# Shaping a nanobody against a Pseudomonas oxidoreductase

The target is an FAD/NAD(P)-binding oxidoreductase from Pseudomonas syringae, or possibly one domain of it. The site centres on a hydrophobic strand with backbone available for hydrogen bonding, flanked by helices and loops that mix nonpolar and charged residues.

Target sequence: MDRFVDGRDLWLLSTGTGVAPFLSILQDFEVWEKFERVILVYSVRESRELAYQQLIAELMQREYLAEYADKFLFLATVTREQHPGALNGRITQLIENGELERAAGIALTPEHSRVMLCGNPQMIDDTRAILKQREMRLSLSRKPGQVAVETYW

Starting nanobody: QVQLVETGGGLVQAGGSLRLSCAASGNVFSIYKAGWYRQAPGKQRELVAAILGILLIIYADSVQGRFTISRDNAKNAVYLQMNSLTPEDTAVYFCNANITTRDDPYDLRRYWGQGTQVTVSS

Co-folded model of the target and the binder:
Amino acid sequence: MDRFVDGRDLWLLSTGTGVAPFLSILQDFEVWEKFERVILVYSVRESRELAYQQLIAELMQREYLAEYADKFLFLATVTREQHPGALNGRITQLIENGELERAAGIALTPEHSRVMLCGNPQMIDDTRAILKQREMRLSLSRKPGQVAVETYW
Amino acid sequence: QVQLVETGGGLVQAGGSLRLSCAASGNVFSIYKAGWYRQAPGKQRELVAAILGILLIIYADSVQGRFTISRDNAKNAVYLQMNSLTPEDTAVYFCNANITTRDDPYDLRRYWGQGTQVTVSS
């Protein structure tokens, strides 16, 4: 995770299958050593698309990751219907109305927060714009920032 | 100041049940994560069960299907229902919770209880 200026909290914001690259990140020691908190946000359109919780539970139960469970926070949101217990809304809406921060108990600030985005291109573009308004800028190869986009390559 | 207090431990015969409770007191705004850990003499502390946020609960393999973690947000309490107990479940059980206070509702901090003894006799 050398893509960022040093930070305290890592937010992994994903839609649909964009959660999959983040499962690889959760298996890397470096993420747990660099950050005090790792927040995985998993957004789907409908309840039947909630498919990755069992895999995430299995990963976090593994002996080499269980010691990091205390640093890990998982937040699911469903955008097109109500799902008991889940957040309701797009990631961008939940950031703008304060519900994402309230659900985490963690503020989203340029000082502490480092954000990775993966999934729907519109979500990535919209979320980058909102975070830029909070002075959180995209990390560049020679200018580390607070925001990075994860791709499948 | 926030304190976690465990209750419900004690002596039980094999095959029996216990319900552990963990109540958060003080200036609590909300509980976001909670877990139960246990430590038997001479062993390292191990995770038993945890609520890791919204829609994610994990259990150790050794307790899967026998133990159920739950929480009551209105009471700021976390529970562990332990069924079909065996002597191998004997340990000190610790509650852990991640909590914000009303003074700092976006400053999530970790708290531990003092532990409660569970002893399962054969």

All structures and binding effects here are computed, so they are plausible estimates rather than measurements. Each mutant is built on, and compared with, the working design, the best binder so far. Changes always refer to the binder, whose binding loops are CDR1, CDR2 and CDR3.

## CDR2 and the flanking loops

Does Gly53Val + Leu55Val + Leu56Val strengthen binding to the target? No, predicted binding gets far weaker. Binder Gly53 originally grazes the target's Leu73 and Phe74, while both leucines fill nearby hydrophobic surfaces. The mutant cannot be placed reliably. Valine branches close to the backbone, so it may crowd the strand at 53 while falling short at 55 and 56.

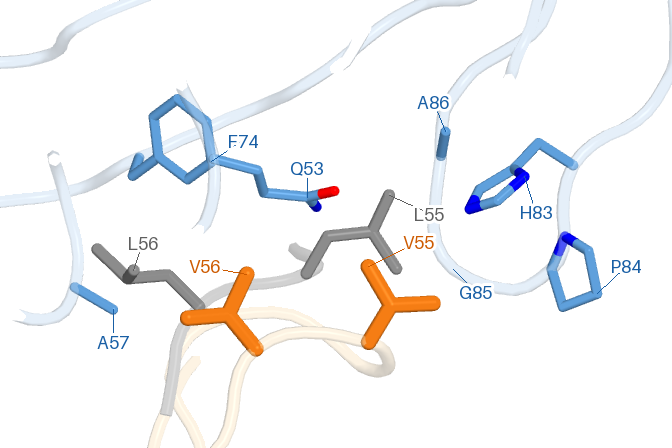
Leu55Val and Leu56Val near target Ala57, Phe74 and His83, with old side chains gray, new ones orange and target residues blue. Each close-up shows one of several predicted models, with close polar atoms joined by dashes; the text follows the consensus of the predictions, so the two can differ.

Could Leu55Asn + Tyr106Phe cost the binder some of its grip? Yes, the modelled grip loosens greatly. Binder residue 55 trades packing against the target's Ala76, His83 and Ala86 for a backbone hydrogen bond to target Gln53. Binder residue 106 loses its hydroxyl and its contact with target Ile106. The lost packing may outweigh the new bond.

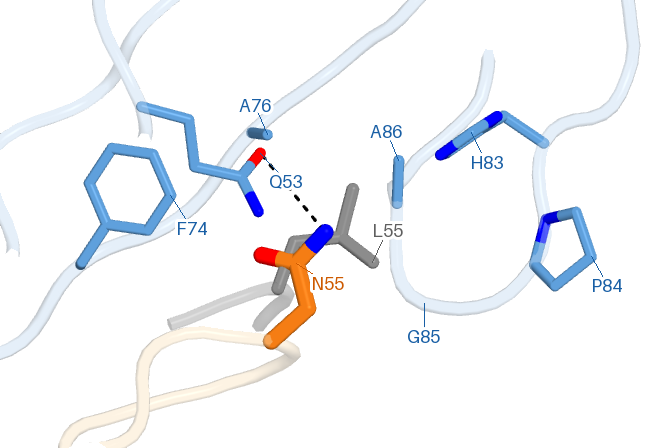
Leu55Asn beside target Gln53, Ala76, His83 and Ala86.

Could Tyr32His + Leu55Asn + Arg110Lys give the binder a tighter hold? Yes, a tighter hold is predicted, and all three changes are carried forward. This time binder Asn55 also uses its amide, bonding to the target's Gln53 and Pro84 backbone. Binder His32 bonds to the backbone of target Ala103 instead of Arg102, and binder Lys110 keeps the salt bridge to target Asp70. The value of Asn55 seems to depend on its companions.

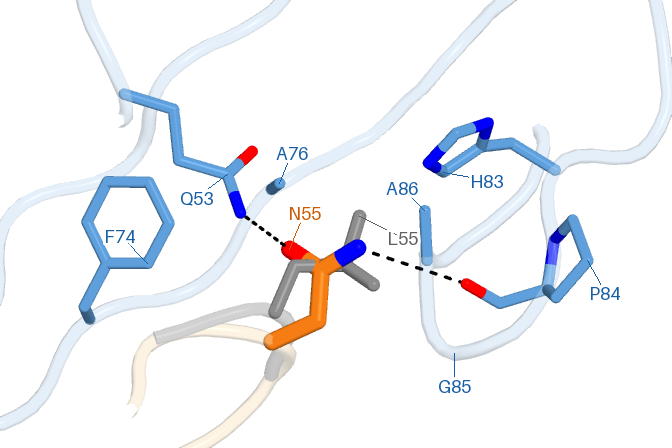
Leu55Asn beside target Gln53, Pro84 and Gly85.

## CDR3 and the charged rim

Is Pro105Ile + Tyr106Phe + Lys110Arg likely to strengthen binding? Yes, stronger binding is predicted, and this becomes the working design. The binder's proline only brushes target Gly105, whereas isoleucine lies against target Arg102, whose long stem suits a nonpolar partner. Binder Phe106 retains the target's Glu101, Arg102 and Ala107, and binder Arg110 exchanges the salt bridge for a bond to target Asp70's backbone. No single change can take the credit.

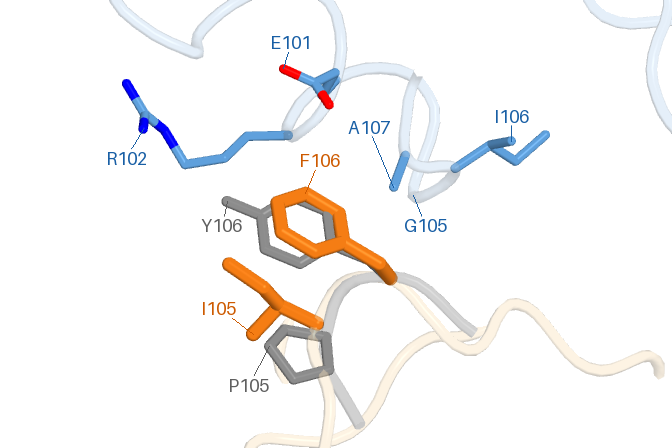
Tyr106Phe and Pro105Ile with target Glu101, Arg102 and Ala107.

Does Phe29Ile + Asp107Asn + Arg110Trp strengthen binding? No, computed binding is much weaker, and no dependable pose emerges. Binder Phe29 and Asp107 have little target contact to lose, which casts suspicion on position 110. A rigid, bulky tryptophan may fit poorly where flexible arginine meets target Asp70.

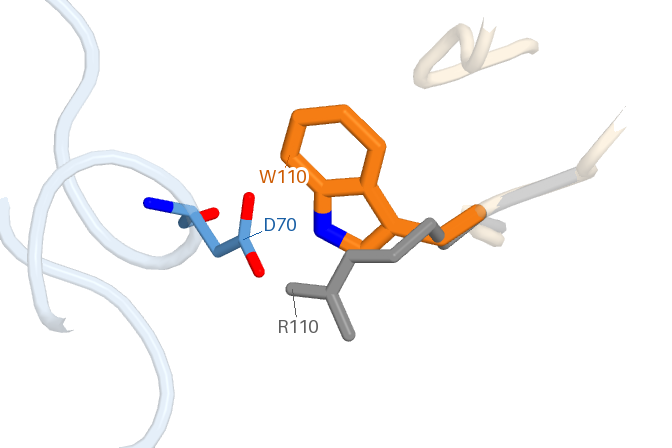
Arg110Trp near target Asp70, overlaid on the working design's pose.

## The central strand and its surroundings

Could Gly53Ser + Ile58Ala + Arg110Lys loosen the binder's grip? Yes, the predicted loss is large. Binder Ile58 covers the target's Ala57, Met60 and Gln61, a helix face that alanine hardly reaches. Binder Ser53 finds no stable partner. Binder Lys110 restores the salt bridge to target Asp70, apparently without compensating.

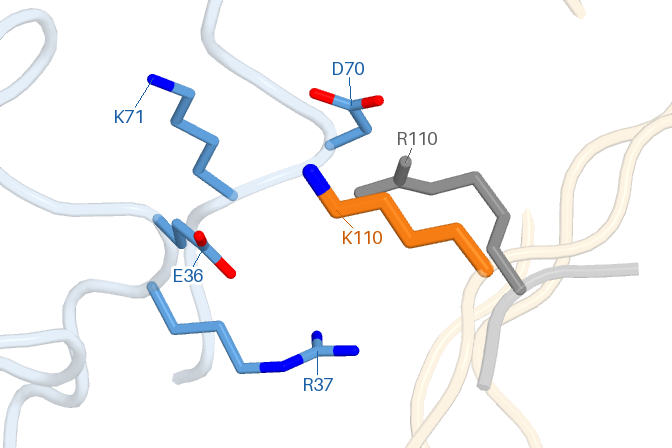
Arg110Lys among target Glu36, Arg37, Asp70 and Lys71.

Could Phe29Asp + Leu52Val + Gly53Gln tighten the hold? No, the modelled hold is far looser. Binder Asp29 gains a salt bridge to target Arg102, and binder Gln53 reaches target Leu75. However, binder residues 52 and 54 lose their backbone hydrogen bonds to target Phe74, and 54 also loses one to target Ala76. That strand pairing probably matters more than the added contacts.

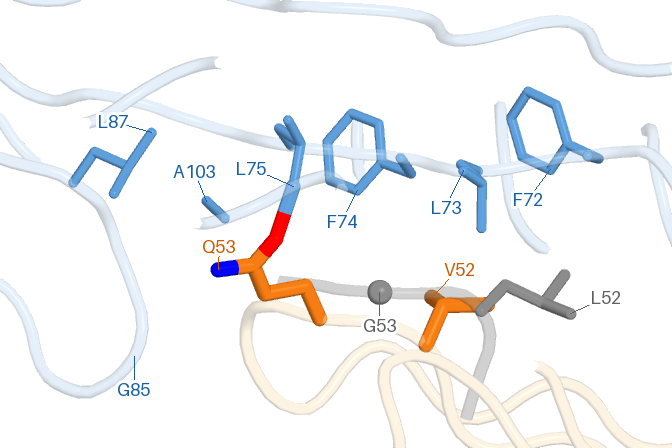
Leu52Val and Gly53Gln along target Phe72, Leu73, Phe74 and Leu75.

Is Gly53Ser + Phe106Tyr likely to strengthen binding? No, it is predicted to weaken it sharply. Binder Tyr106 swaps contact with target Arg102 for target Ile106. Binder Ser53 only skims target Phe74, and neighbouring binder Leu52 loses its backbone bond to that residue. Even a small side chain may disturb a backbone shape that glycine allows.

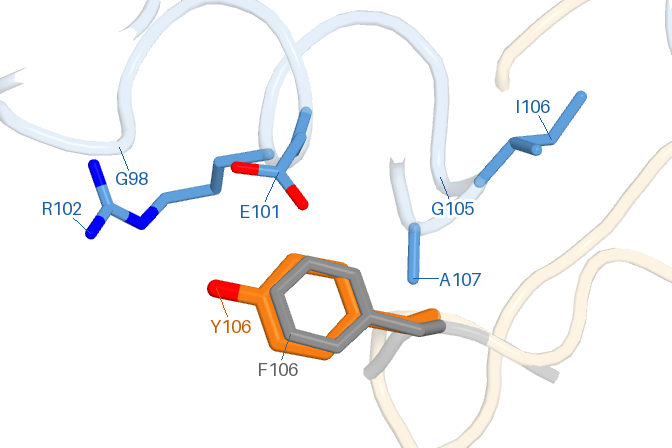
Phe106Tyr with target Glu101, Arg102, Ile106 and Ala107.

Does Ile58Leu + Phe106Tyr + Asp107Glu improve binding? No, predicted binding gets weaker. Binder Leu58, branched differently from isoleucine, keeps the target's Met60 and Gln61 but loses Ala57. Binder residues 106 and 107 keep their partners, so the contacts explain little beyond that lost packing.

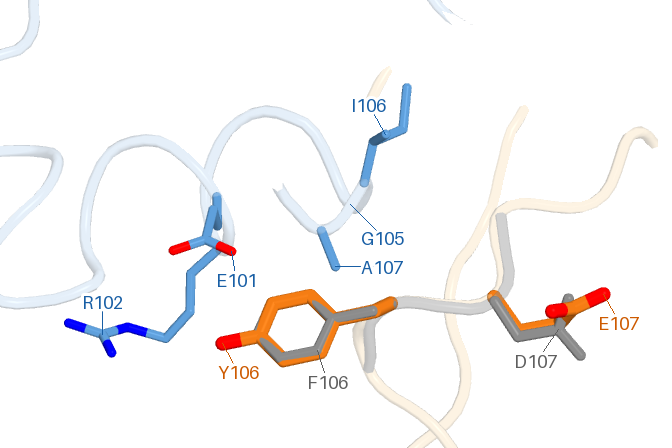
Phe106Tyr and Asp107Glu near target Glu101, Arg102, Gly105 and Ala107.

Could Gly53Ile + Thr100Gln cost the binder some grip? Yes, the computed grip loosens severely, leaving no trustworthy placement. In the working design, binder Gly53 lies beside the target strand and binder Thr100 rests on target Gly105. Both replacements are larger, so crowding is plausible at either spot.

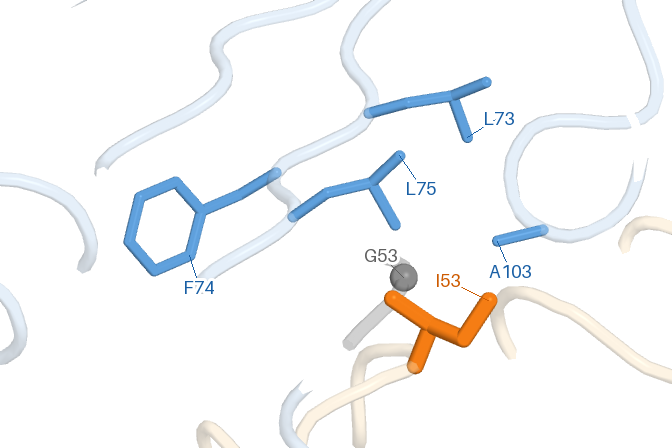
Gly53Ile beside target Leu73, Phe74, Leu75 and Ala103.

## The helix faces

Could His32Val + Ile58Met give a tighter hold? No, the predicted hold stays similar, and the working design is unchanged. Binder Val32 cannot make histidine's hydrogen bond to target Ala103, but it adds nonpolar contact with target Leu73, perhaps an even trade. Binder Met58 keeps the target's Met60 and Gln61 but not Ala57, so losing Ala57 need not be costly.

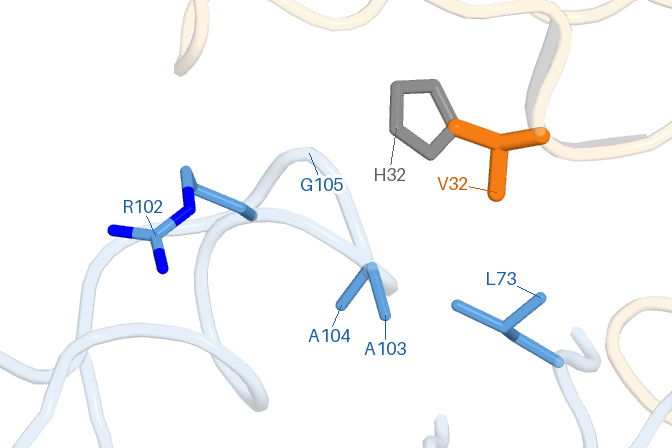
His32Val near target Leu73, Ala103 and Ala104.

Is Gly53Ser + Leu56Met + Leu108Ile likely to strengthen binding? No, much weaker binding is expected. Before the changes, binder Leu56 nestles between the target's helix (Gln53, Ile56, Ala57) and strand (Phe72, Phe74), while binder Leu108 meets target Arg37 and Ile106. The mutant's pose is too uncertain to interpret, though losing glycine again accompanies a large drop.

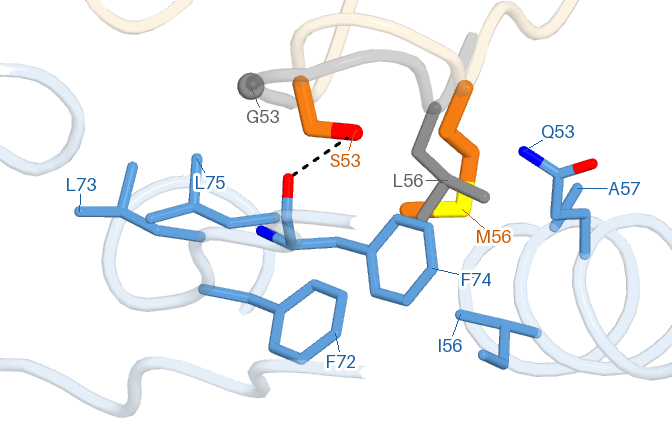
Leu56Met and Gly53Ser with target Ile56, Ala57, Phe72 and Phe74.

Does Leu56Trp + Ile57Tyr + Leu108Ile strengthen binding? No, modelled binding falls steeply, with no convincing pose even though binder Gly53 remains. Tryptophan may overfill the space that binder Leu56 occupies. Binder Ile57 only grazes target Ala57 and Gln61, but tyrosine there, or altered branching at 108, could also contribute.

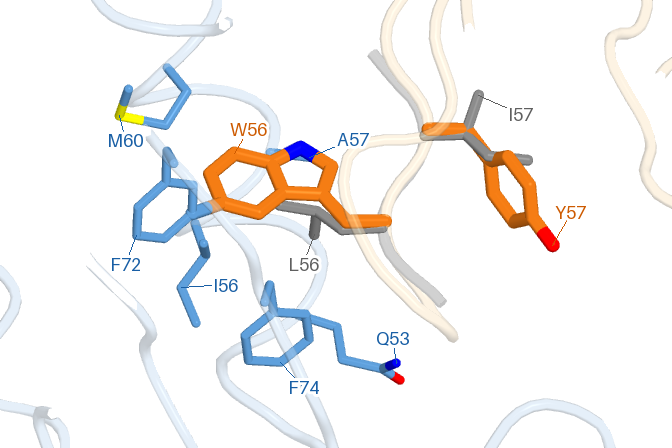
Leu56Trp and Ile57Tyr near target Ile56, Ala57, Met60 and Phe74.

## Around the target's Arg37 and Asp70

Could Lys33Ser + Arg110Leu cost the binder some grip? No, the predicted grip tightens, and both changes are kept. Binder Lys33 bonds to the backbone of target Ala69, Asp70 and Phe72, whereas serine merely brushes target Leu73. Binder Leu110 still leans on target Asp70, whose backbone now bonds to binder Asn98. The lost bonds make the gain surprising. Removing two positive charges may ease repulsion from target Arg37, which lies near Lys33 in the starting design.

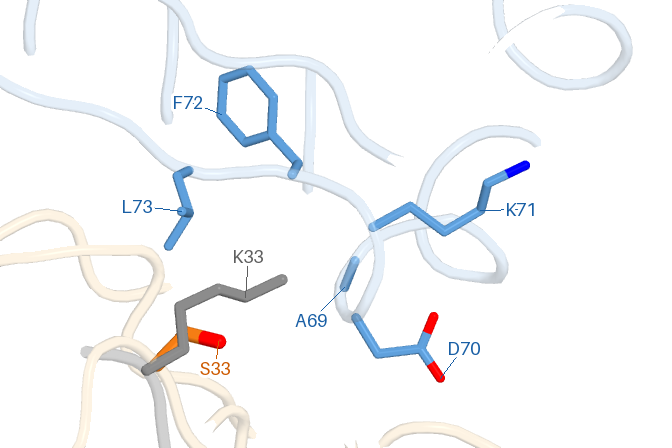
Lys33Ser beside target Ala69, Asp70, Phe72 and Leu73.

Could Ser33Pro + Leu56Val + Leu110Ser give a tighter hold? No, a looser hold is predicted. Binder Pro33 gains packing against target Leu73, and binder Val56 keeps leucine's partners and adds target Ile56. However, binder Ser110 no longer reaches target Asp70, and binder Ile54 leaves target Leu75 and Leu87. These losses, or proline's backbone constraint, may explain the decline.

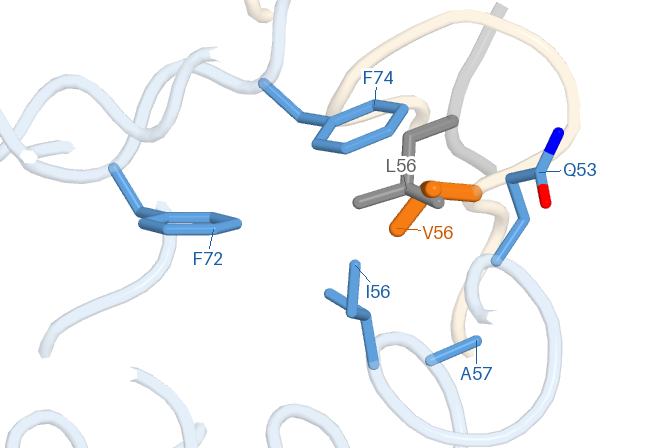
Leu56Val among target Gln53, Ile56, Ala57 and Phe74.

## The whole interface

The best design carries Tyr32His + Lys33Ser + Leu55Asn + Pro105Ile + Tyr106Phe + Arg110Leu. It is predicted to bind far better than the starting nanobody, with a confidently modelled interface.

Final sequence: QVQLVETGGGLVQAGGSLRLSCAASGNVFSIHSAGWYRQAPGKQRELVAAILGINLIIYADSVQGRFTISRDNAKNAVYLQMNSLTPEDTAVYFCNANITTRDDIFDLRLYWGQGTQVTVSS

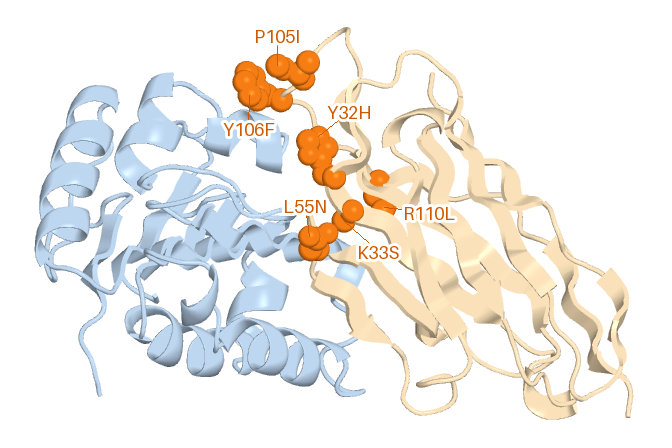
The final complex, with the target pale blue, the binder pale orange and side chains that differ from the start as orange spheres.

The predictions favor a CDR2 that pairs its backbone with the target strand, through binder Leu52 and target Phe74. They favor glycine at binder position 53: every mutant replacing it fares far worse, although none changes it alone. Around it, the binder's aliphatic Ile54, Leu56 and Ile58 cover the strand and adjacent helix, while polar Asn55 meets the loop at target Gly85.

At the edges, the favored binder has His32 bonding to the backbone of target Ala103, nonpolar Ile105 and Phe106 against target Arg102, and Asn98 and Leu108 engaging target Arg37. A small, neutral Ser33 together with Leu110 is preferred to positive charges at both positions.

Because the changes come in groups, the warnings are inferences too. The predictions discourage any side chain at binder position 53, bulky aromatics at 56 or 110, trimming 58 to alanine, and trading strand pairing for a peripheral salt bridge.